The binder covered a mostly helical surface of MntR, a bacterial transcriptional regulator, where glutamates lay among leucines and aromatic side chains. All structures and binding effects described here were computed, and none was measured.

Target sequence: MVSSESLEMYLETILLLEKSHGHAHGVEIARELGVSKASVTKAMKKLQTRGFIYKESYGTITLTERGMELSSSIYKKHELIKRYLMHSLNLEESEAEENACRMEHIVTDSFIKAAKTYLESQDILFR

Starting binder, a 65-residue minibinder: SDEEEKRYIKWVMNKLIRMARSGSPLSLKKMERIFDGIEKDLKKYGMKAELRKLRRARREYRRRQ

The two are predicted to dock like this:
């Protein structure tokens, strides 16, 4: 079974591969993530069904506008978590960055909401 | 805005750096092209500090190949 956090890792891999020639291929995704071709096929079907990728000629894969929005959402969670860790726990930026990267795919919406409320109470988010 | 876009590009850059440091199984040629693509984005927005960081990581990656 491919979970939503797992789908986000596939999406990030596609995002990076697109930087080379504007698209990704399933074999490259499988290679980078260390997963079977069958797993990639299942994940790509889920991403396509949810409108996050295009599957095009010659097996090329690119992000849709919705896929880019999901990428932006993950980035925004990363930044929120990093700032929360720095201000609530006094972590150095590099340590907060490392933990935010680890956490961005797995935290609940409730966690994000609480972290945002904390930062707003400290006047950090919008300054 | 340009500032939000710069932060997003930096986040993408840091993902590439993690990929390179973890020992990516992608070919050297493919990895070099990904580095080129992200360097292009950094140059477009004048992100000099980030470009230096990425180039340092790129040299480390090449050394391990």
């Amino acid at each position: 079974m491919v979970s939503s956090e797992s789908l986000e890792m596939y999406l990030e891999t596609i995002l990076l591969l697109e930087k080379s020639h504007g698209h990704a291929h399933g074999v490259e995704i499988a290679r980078e993530l260390g997963v079977s071709k069958a797993s990639v096929t299942k994940a790509m079907k889920k991403l396509q069904t949810r409108g996050f990728i295009y599957k095009e000629s010659y097996g090329t894969i690119t992000l849709t506008e919705r896929g880019m929005e999901l990428s932006s959402s993950i980035y925004k969670k990363h930044e929120l978590i990093k700032r929360y860790l720095m201000h609530s726990l006094n972590l150095e930026e590099s340590e907060a960055e490392e933990n935010a990267c680890r956490m961005e795919h797995i935290v609940t919406d409730s966690f994000i909401k609480a972290a945002k409320t904390y930062l707003e109470s400290q006047d950090i988010l919008f300054r | 805005s340009d500032e939000e876009e710069k932060r997003y590009i930096k986040w993408v850059m840091n993902k590439l750096i993690r990929m390179a440091r973890s020992g990516s199984p992608l070919s050297l040629k493919k990895m070099e092209r990904i580095f080129d693509g992200i360097e292009k984005d950094l140059k477009k927005y004048g992100m000099k500090a980030e470009l230096r960081k990425l180039r340092r990581a790129r040299r480390e990656y090449r050394r391990r190949q």

In the starting model, the binder's first helix ran past the target's Tyr75, Glu104 and Glu12. The following loop met the target's Arg31 and Glu32, and the second helix lay along its Leu17 to His21 stretch. This design was the initial baseline, and each step was compared with the best design up to that point.

## Step 1: Leu16 and Arg33

Mutating binder Leu16 to Gln and Arg33 to Phe was strongly disfavored by the calculation. Leu16 had only grazed the target's own Leu16, while Arg33 had rested against the target's Ser20 and His21 and hydrogen-bonded to the histidine. A phenylalanine side chain cannot make that bond, but the variant had no reliable bound model, and the two mutations could not be judged separately.

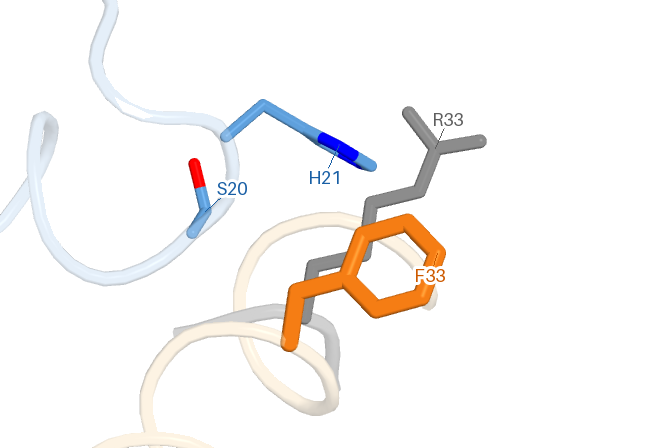
Binder Arg33 to Phe near target Ser20 and His21, with the old side chain gray, the new one orange and target residues blue. Only one of the repeated predictions is pictured each time, with dashes for its possible hydrogen bonds; the description keeps to bonds found in a majority of the models.

## Step 2: Arg7 and Ser24

With binder Arg7 to Tyr and Ser24 to Tyr, the design ranked far worse. Arg7 had leaned on the target's Tyr75, close to the like charge of its Arg83, and Ser24 had hydrogen-bonded to its Glu32. No dependable pose emerged. A bulky ring may have fitted poorly in place of the small loop serine, though either mutation could have been responsible.

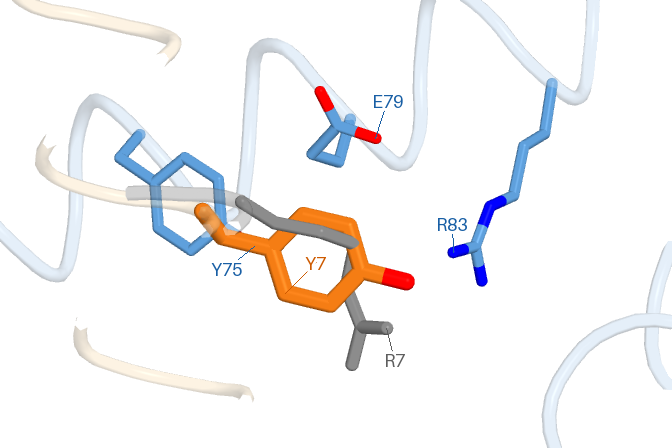
Binder Arg7 to Tyr, overlaid on the baseline pose, with target Tyr75, Glu79 and Arg83.

## Step 3: Ile34

Binder Ile34 to Arg was predicted to weaken binding greatly. The isoleucine had made a hydrophobic contact with the target's Leu17, and the arginine variant could not be placed with confidence. A long, charged side chain was probably a poor match for this leucine patch.

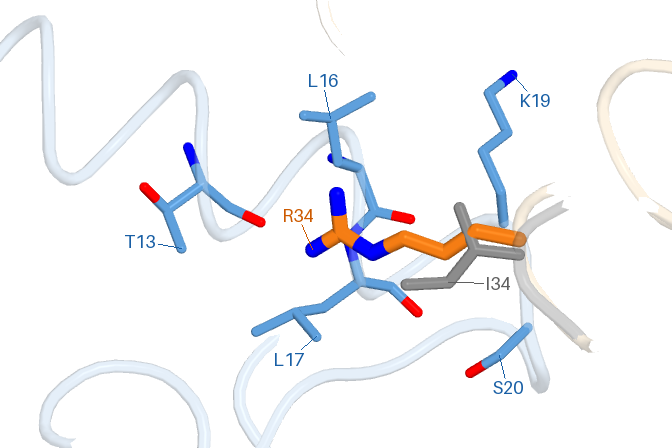
Binder Ile34 to Arg, superimposed on the baseline pose, among target Thr13, Leu16, Leu17, Lys19 and Ser20.

## Step 4: Lys15

The calculation heavily disfavored binder Lys15 to Ile. The lysine had lain against the target's Glu12 and Leu16 and formed salt bridges with its Glu12 and Glu104. Isoleucine kept some hydrocarbon but offered those carboxylates no charge, a likely reason why no convincing complex was found.

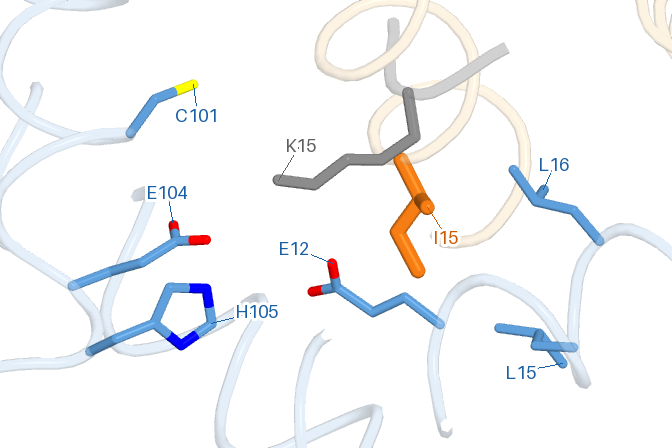
Binder Lys15 to Ile, with target Glu12, Leu16, Glu104 and neighboring residues.

## Step 5: Lys15 and Ile34

Binder Lys15 to Met, together with Ile34 to Tyr, ranked much worse. The binding pose was again uncertain. Methionine resembles lysine in reach but cannot pair with the target's Glu12 and Glu104, and tyrosine brought a large ring to the contact with its Leu17. The result was consistent with a need for charge at position 15 without isolating it.

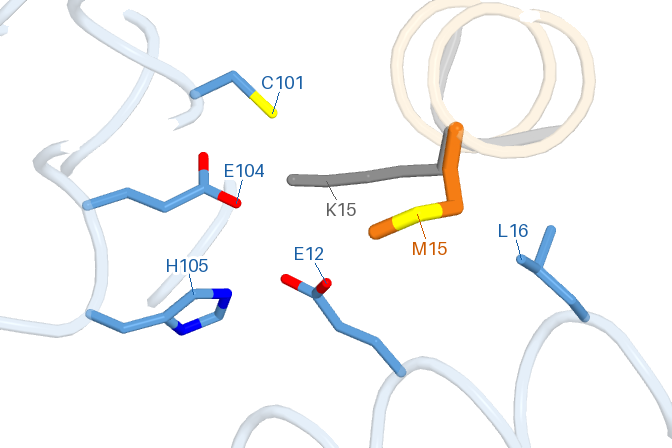
Binder Lys15 to Met, laid onto the baseline pose, beside target Glu12, Leu16, Cys101, Glu104 and His105.

## Step 6: Trp11 and Leu26

Changing binder Trp11 to Thr and Leu26 to Thr was predicted to weaken binding severely. Trp11 had nestled among the target's Glu12, Ile74, Tyr75, His78 and Glu104, hydrogen-bonding to the last, while Leu26 had contacted its Glu28. The variant yielded no trustworthy pose. Threonine could hardly fill the space of an indole ring, although the loop mutation may also have contributed.

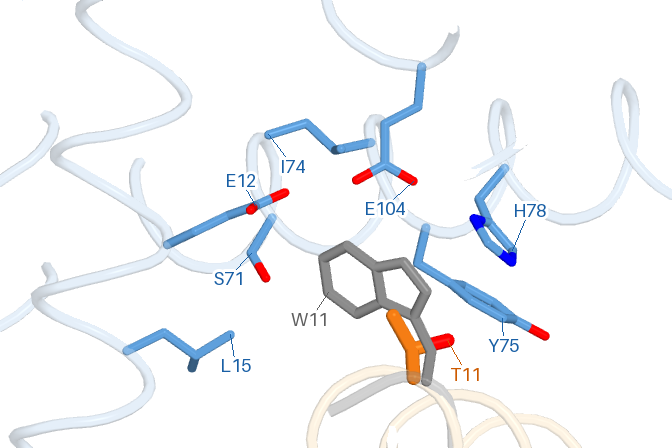
Binder Trp11 to Thr, overlaid on the baseline pose, with target residues including Ile74, Tyr75, His78 and Glu104.

## Step 7: Arg18

Binder Arg18 to Ile ranked worse than the baseline. Both side chains touched the target's Cys101, but only arginine formed a salt bridge with its Glu98. The lost charge pair was the likeliest cost.

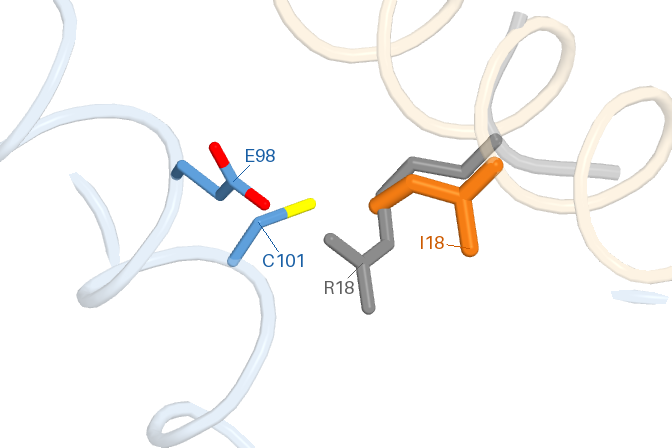
Binder Arg18 to Ile next to target Glu98 and Cys101.

## Step 8: Asp41

A large predicted weakening of binding followed from binder Asp41 to Asn. The aspartate had formed a salt bridge with the target's Lys19, whereas the asparagine variant had no credible bound arrangement. Since the two side chains are nearly the same shape, the negative charge appeared to be what mattered.

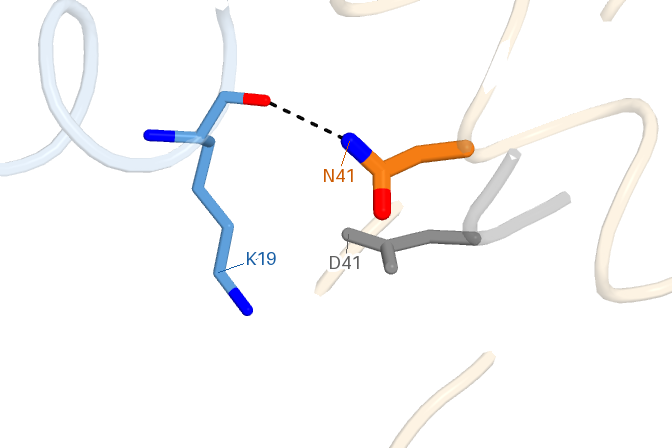
Binder Asp41 to Asn opposite target Lys19.

## Step 9: Leu16

Binder Leu16 to Trp was strongly disfavored by the calculation. The leucine had made only a glancing contact with the target's Leu16, and the variant's pose was unresolved, so the contacts did not explain the result. This replacement, like the glutamine in step 1, may have disturbed the binder's own packing.

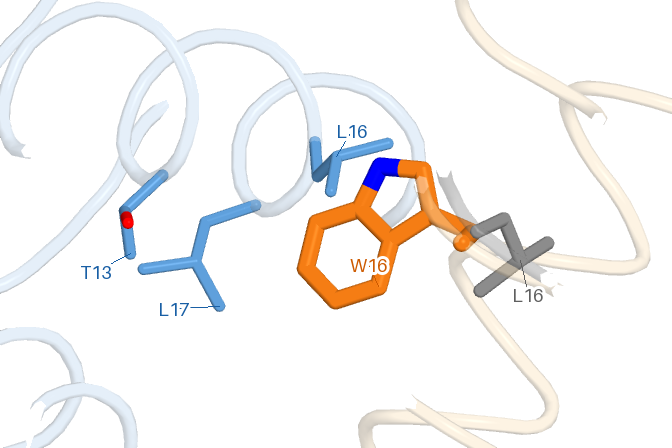
Binder Leu16 to Trp, superimposed on the baseline pose, near target Thr13, Leu16 and Leu17.

## Step 10: Ser24 and Pro25

The pairing of binder Ser24 to Asn with Pro25 to Val ranked far worse. Asn24 still touched the target's Glu32 but lacked the serine's hydrogen bond. Val25 only brushed the target's Arg31 and Glu32, where proline had sat snugly. Binder Lys30 also lost its hydrogen bond to the target's Ser20, suggesting that the disturbance spread beyond the loop. Neither mutation could be singled out.

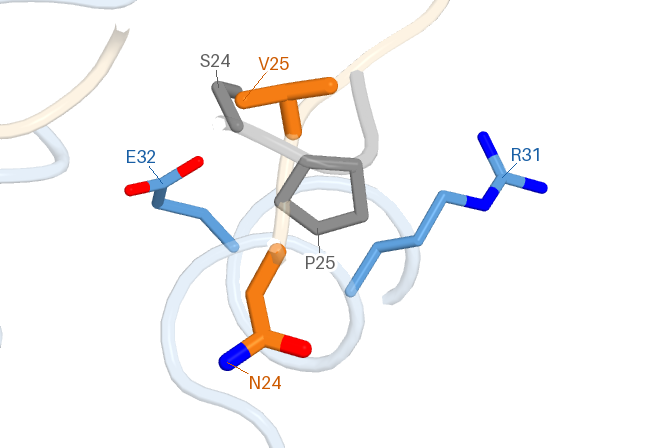
Binder Ser24 to Asn and Pro25 to Val, with target Arg31 and Glu32.

## Step 11: Lys30

Binder Lys30 to Arg was predicted to weaken binding. Arginine kept the salt bridge to the target's Glu28 and the hydrogen bond to its Ser20, and added a hydrogen bond to the backbone of its Leu17. It lost the lysine's close packing against Ser20, however. The broader guanidinium group may have fitted less well, but the contacts gave no clear explanation.

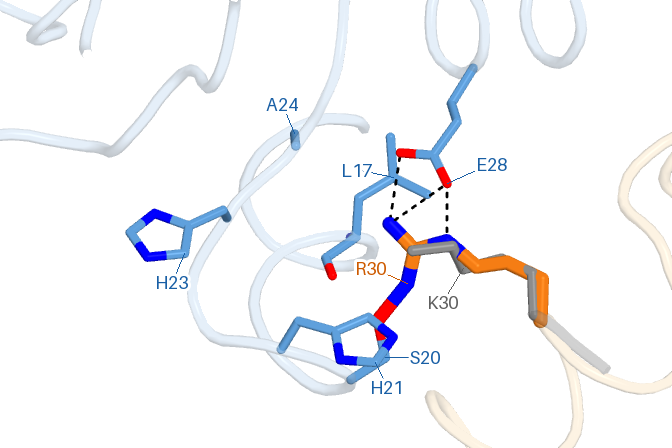
Binder Lys30 to Arg among target Leu17, Ser20, His21, Glu28 and their neighbors.

## Step 12: Pro25

Binder Pro25 to Lys was predicted to strengthen binding, and this variant became the baseline. Proline had rested on the target's Arg31 and Glu32. Lysine kept the Arg31 contact and met Glu32 through a hydrogen bond from the binder's backbone. Proline has no backbone NH, so freeing that donor may have helped, though the valine design in step 10 showed that removing proline did not guarantee a gain. No salt bridge to the new lysine was seen.

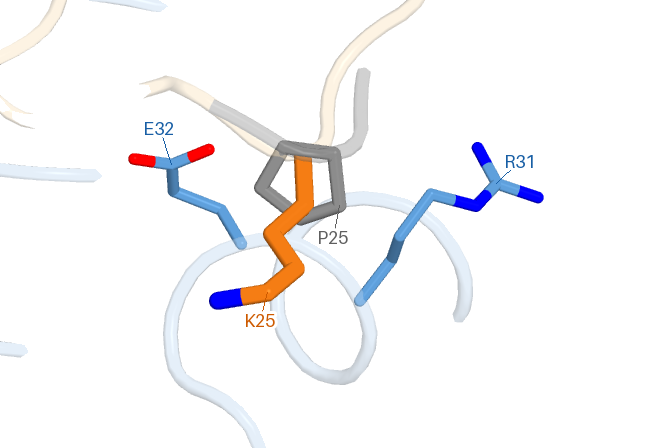
Binder Pro25 to Lys beside target Arg31 and Glu32.

## Step 13: Glu4 and Met19

Binder Glu4 to Val plus Met19 to Glu ranked far below the new baseline. Glu4 had been at the fringe of the interface, near the target's Tyr75 and Lys76, while Met19 had lain against its Leu16 and Glu32. The variant could not be positioned reliably. Repulsion between the new glutamate and the target's Glu32 was a plausible cause, but it was not tested alone.

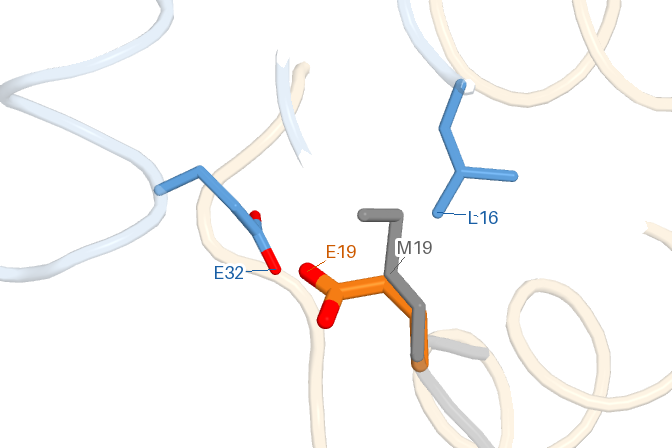
Binder Met19 to Glu, laid onto the baseline pose, with target Leu16 and Glu32.

## Step 14: Trp11

The calculation strongly disfavored binder Trp11 to Tyr. Tyrosine preserved the hydrogen bond to the target's Glu104 and the contacts with its Tyr75 and His78, but no longer reached its Glu12 or Ile74. In line with step 6, the site seemed to need the full breadth of the indole.

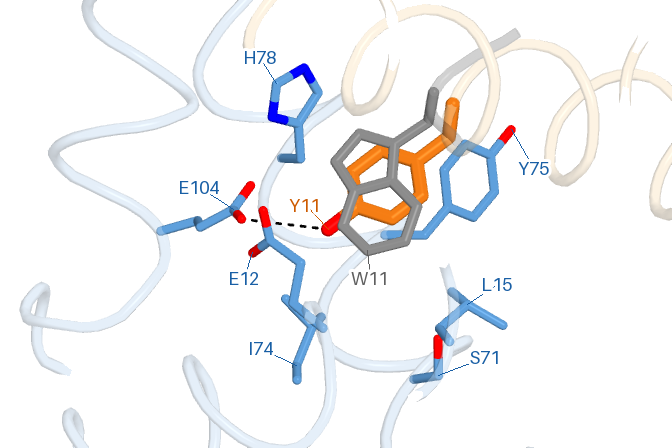
Binder Trp11 to Tyr amid target residues including Glu12, Ile74, Tyr75, His78 and Glu104.

## Step 15: Ile34

With binder Ile34 to Leu, the design ranked much worse. In the current baseline, isoleucine contacted the target's Leu16, Leu17 and Ser20. Leucine kept Leu17 and Ser20 but traded Leu16 for Lys19, and binder Lys30 lost its contact with the target's Leu17. Because the two side chains are isomers, the site appeared sensitive to shape, which also fitted the arginine and tyrosine results.

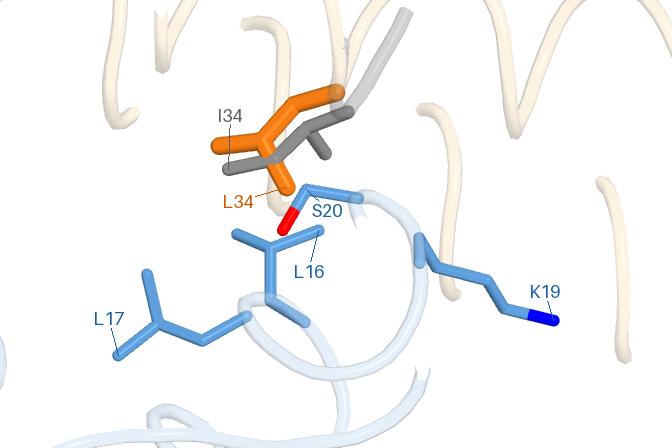
Binder Ile34 to Leu against target Leu16, Leu17, Lys19 and Ser20.

## Step 16: Arg7 and Met19

Binder Arg7 to Gly, combined with Met19 to Arg, was favored by the calculation and became the baseline. Arg19 retained the methionine's contact with the target's Leu16, formed salt bridges with its Glu12 and Glu32, and hydrogen-bonded to its Thr13. Gly7 gave up most of the arginine's contact with the target's Tyr75, and binder Trp11 no longer touched the target's Glu12. A positive charge between glutamates offered a reasonable explanation, consistent with step 13, but neither mutation was tried alone.

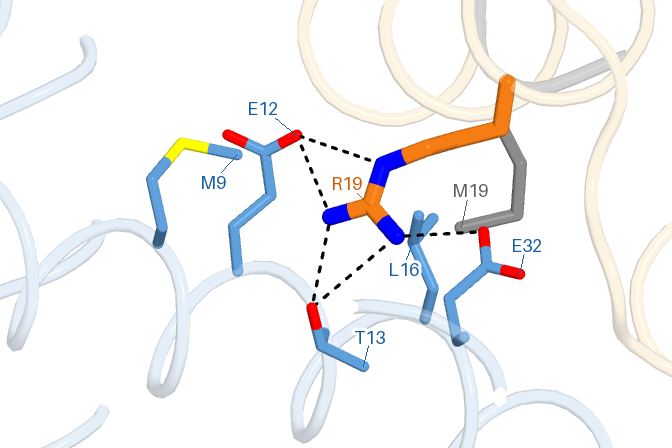
Binder Met19 to Arg, with target Met9, Glu12, Thr13, Leu16 and Glu32.

## The resulting design

The best design carried Pro25 to Lys, Arg7 to Gly and Met19 to Arg. It ranked far better than the start, and its interface was predicted with confidence.

Final binder: SDEEEKGYIKWVMNKLIRRARSGSKLSLKKMERIFDGIEKDLKKYGMKAELRKLRRARREYRRRQ

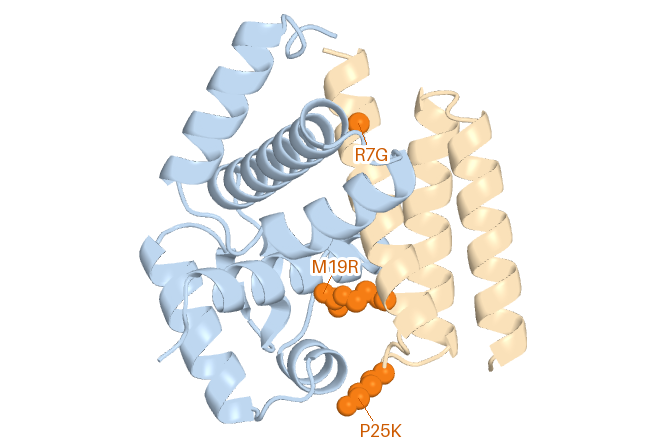
The whole final complex, with the target pale blue, the binder pale orange and the side chains that differ from the start as orange spheres.

## What the predictions favored against MntR

On the binder's first helix, the predictions favored a tryptophan at position 11, against the target's Ile74, Tyr75, His78 and Glu104. They also favored long, positive side chains facing the target's glutamates: Lys15 toward Glu12 and Glu104, Arg18 toward Glu98 and, less certainly, Arg19 toward Glu12 and Glu32. Binder Tyr8 and Asn14, never mutated, supplied hydrogen bonds to the target's Ser71 and Glu97.

In the binder's loop, the preferred arrangement had Ser24 and the backbone of Lys25 hydrogen-bonding to the target's Glu32. On the second helix, the calculation favored lysine at 30 for the target's Ser20 and Glu28, isoleucine at 34 for its Leu16 and Leu17, and a negative charge at 41 for its Lys19. Binder Arg33 remained hydrogen-bonded to the target's His21.

The changes to avoid, by these predictions, were neutralizing the binder's salt-bridging residues, shrinking Trp11, reshaping Ile34, replacing its Leu16 with a bulky ring and, probably, placing an acid at position 19. Even conservative swaps, such as isoleucine to leucine or lysine to arginine, were disfavored on this surface.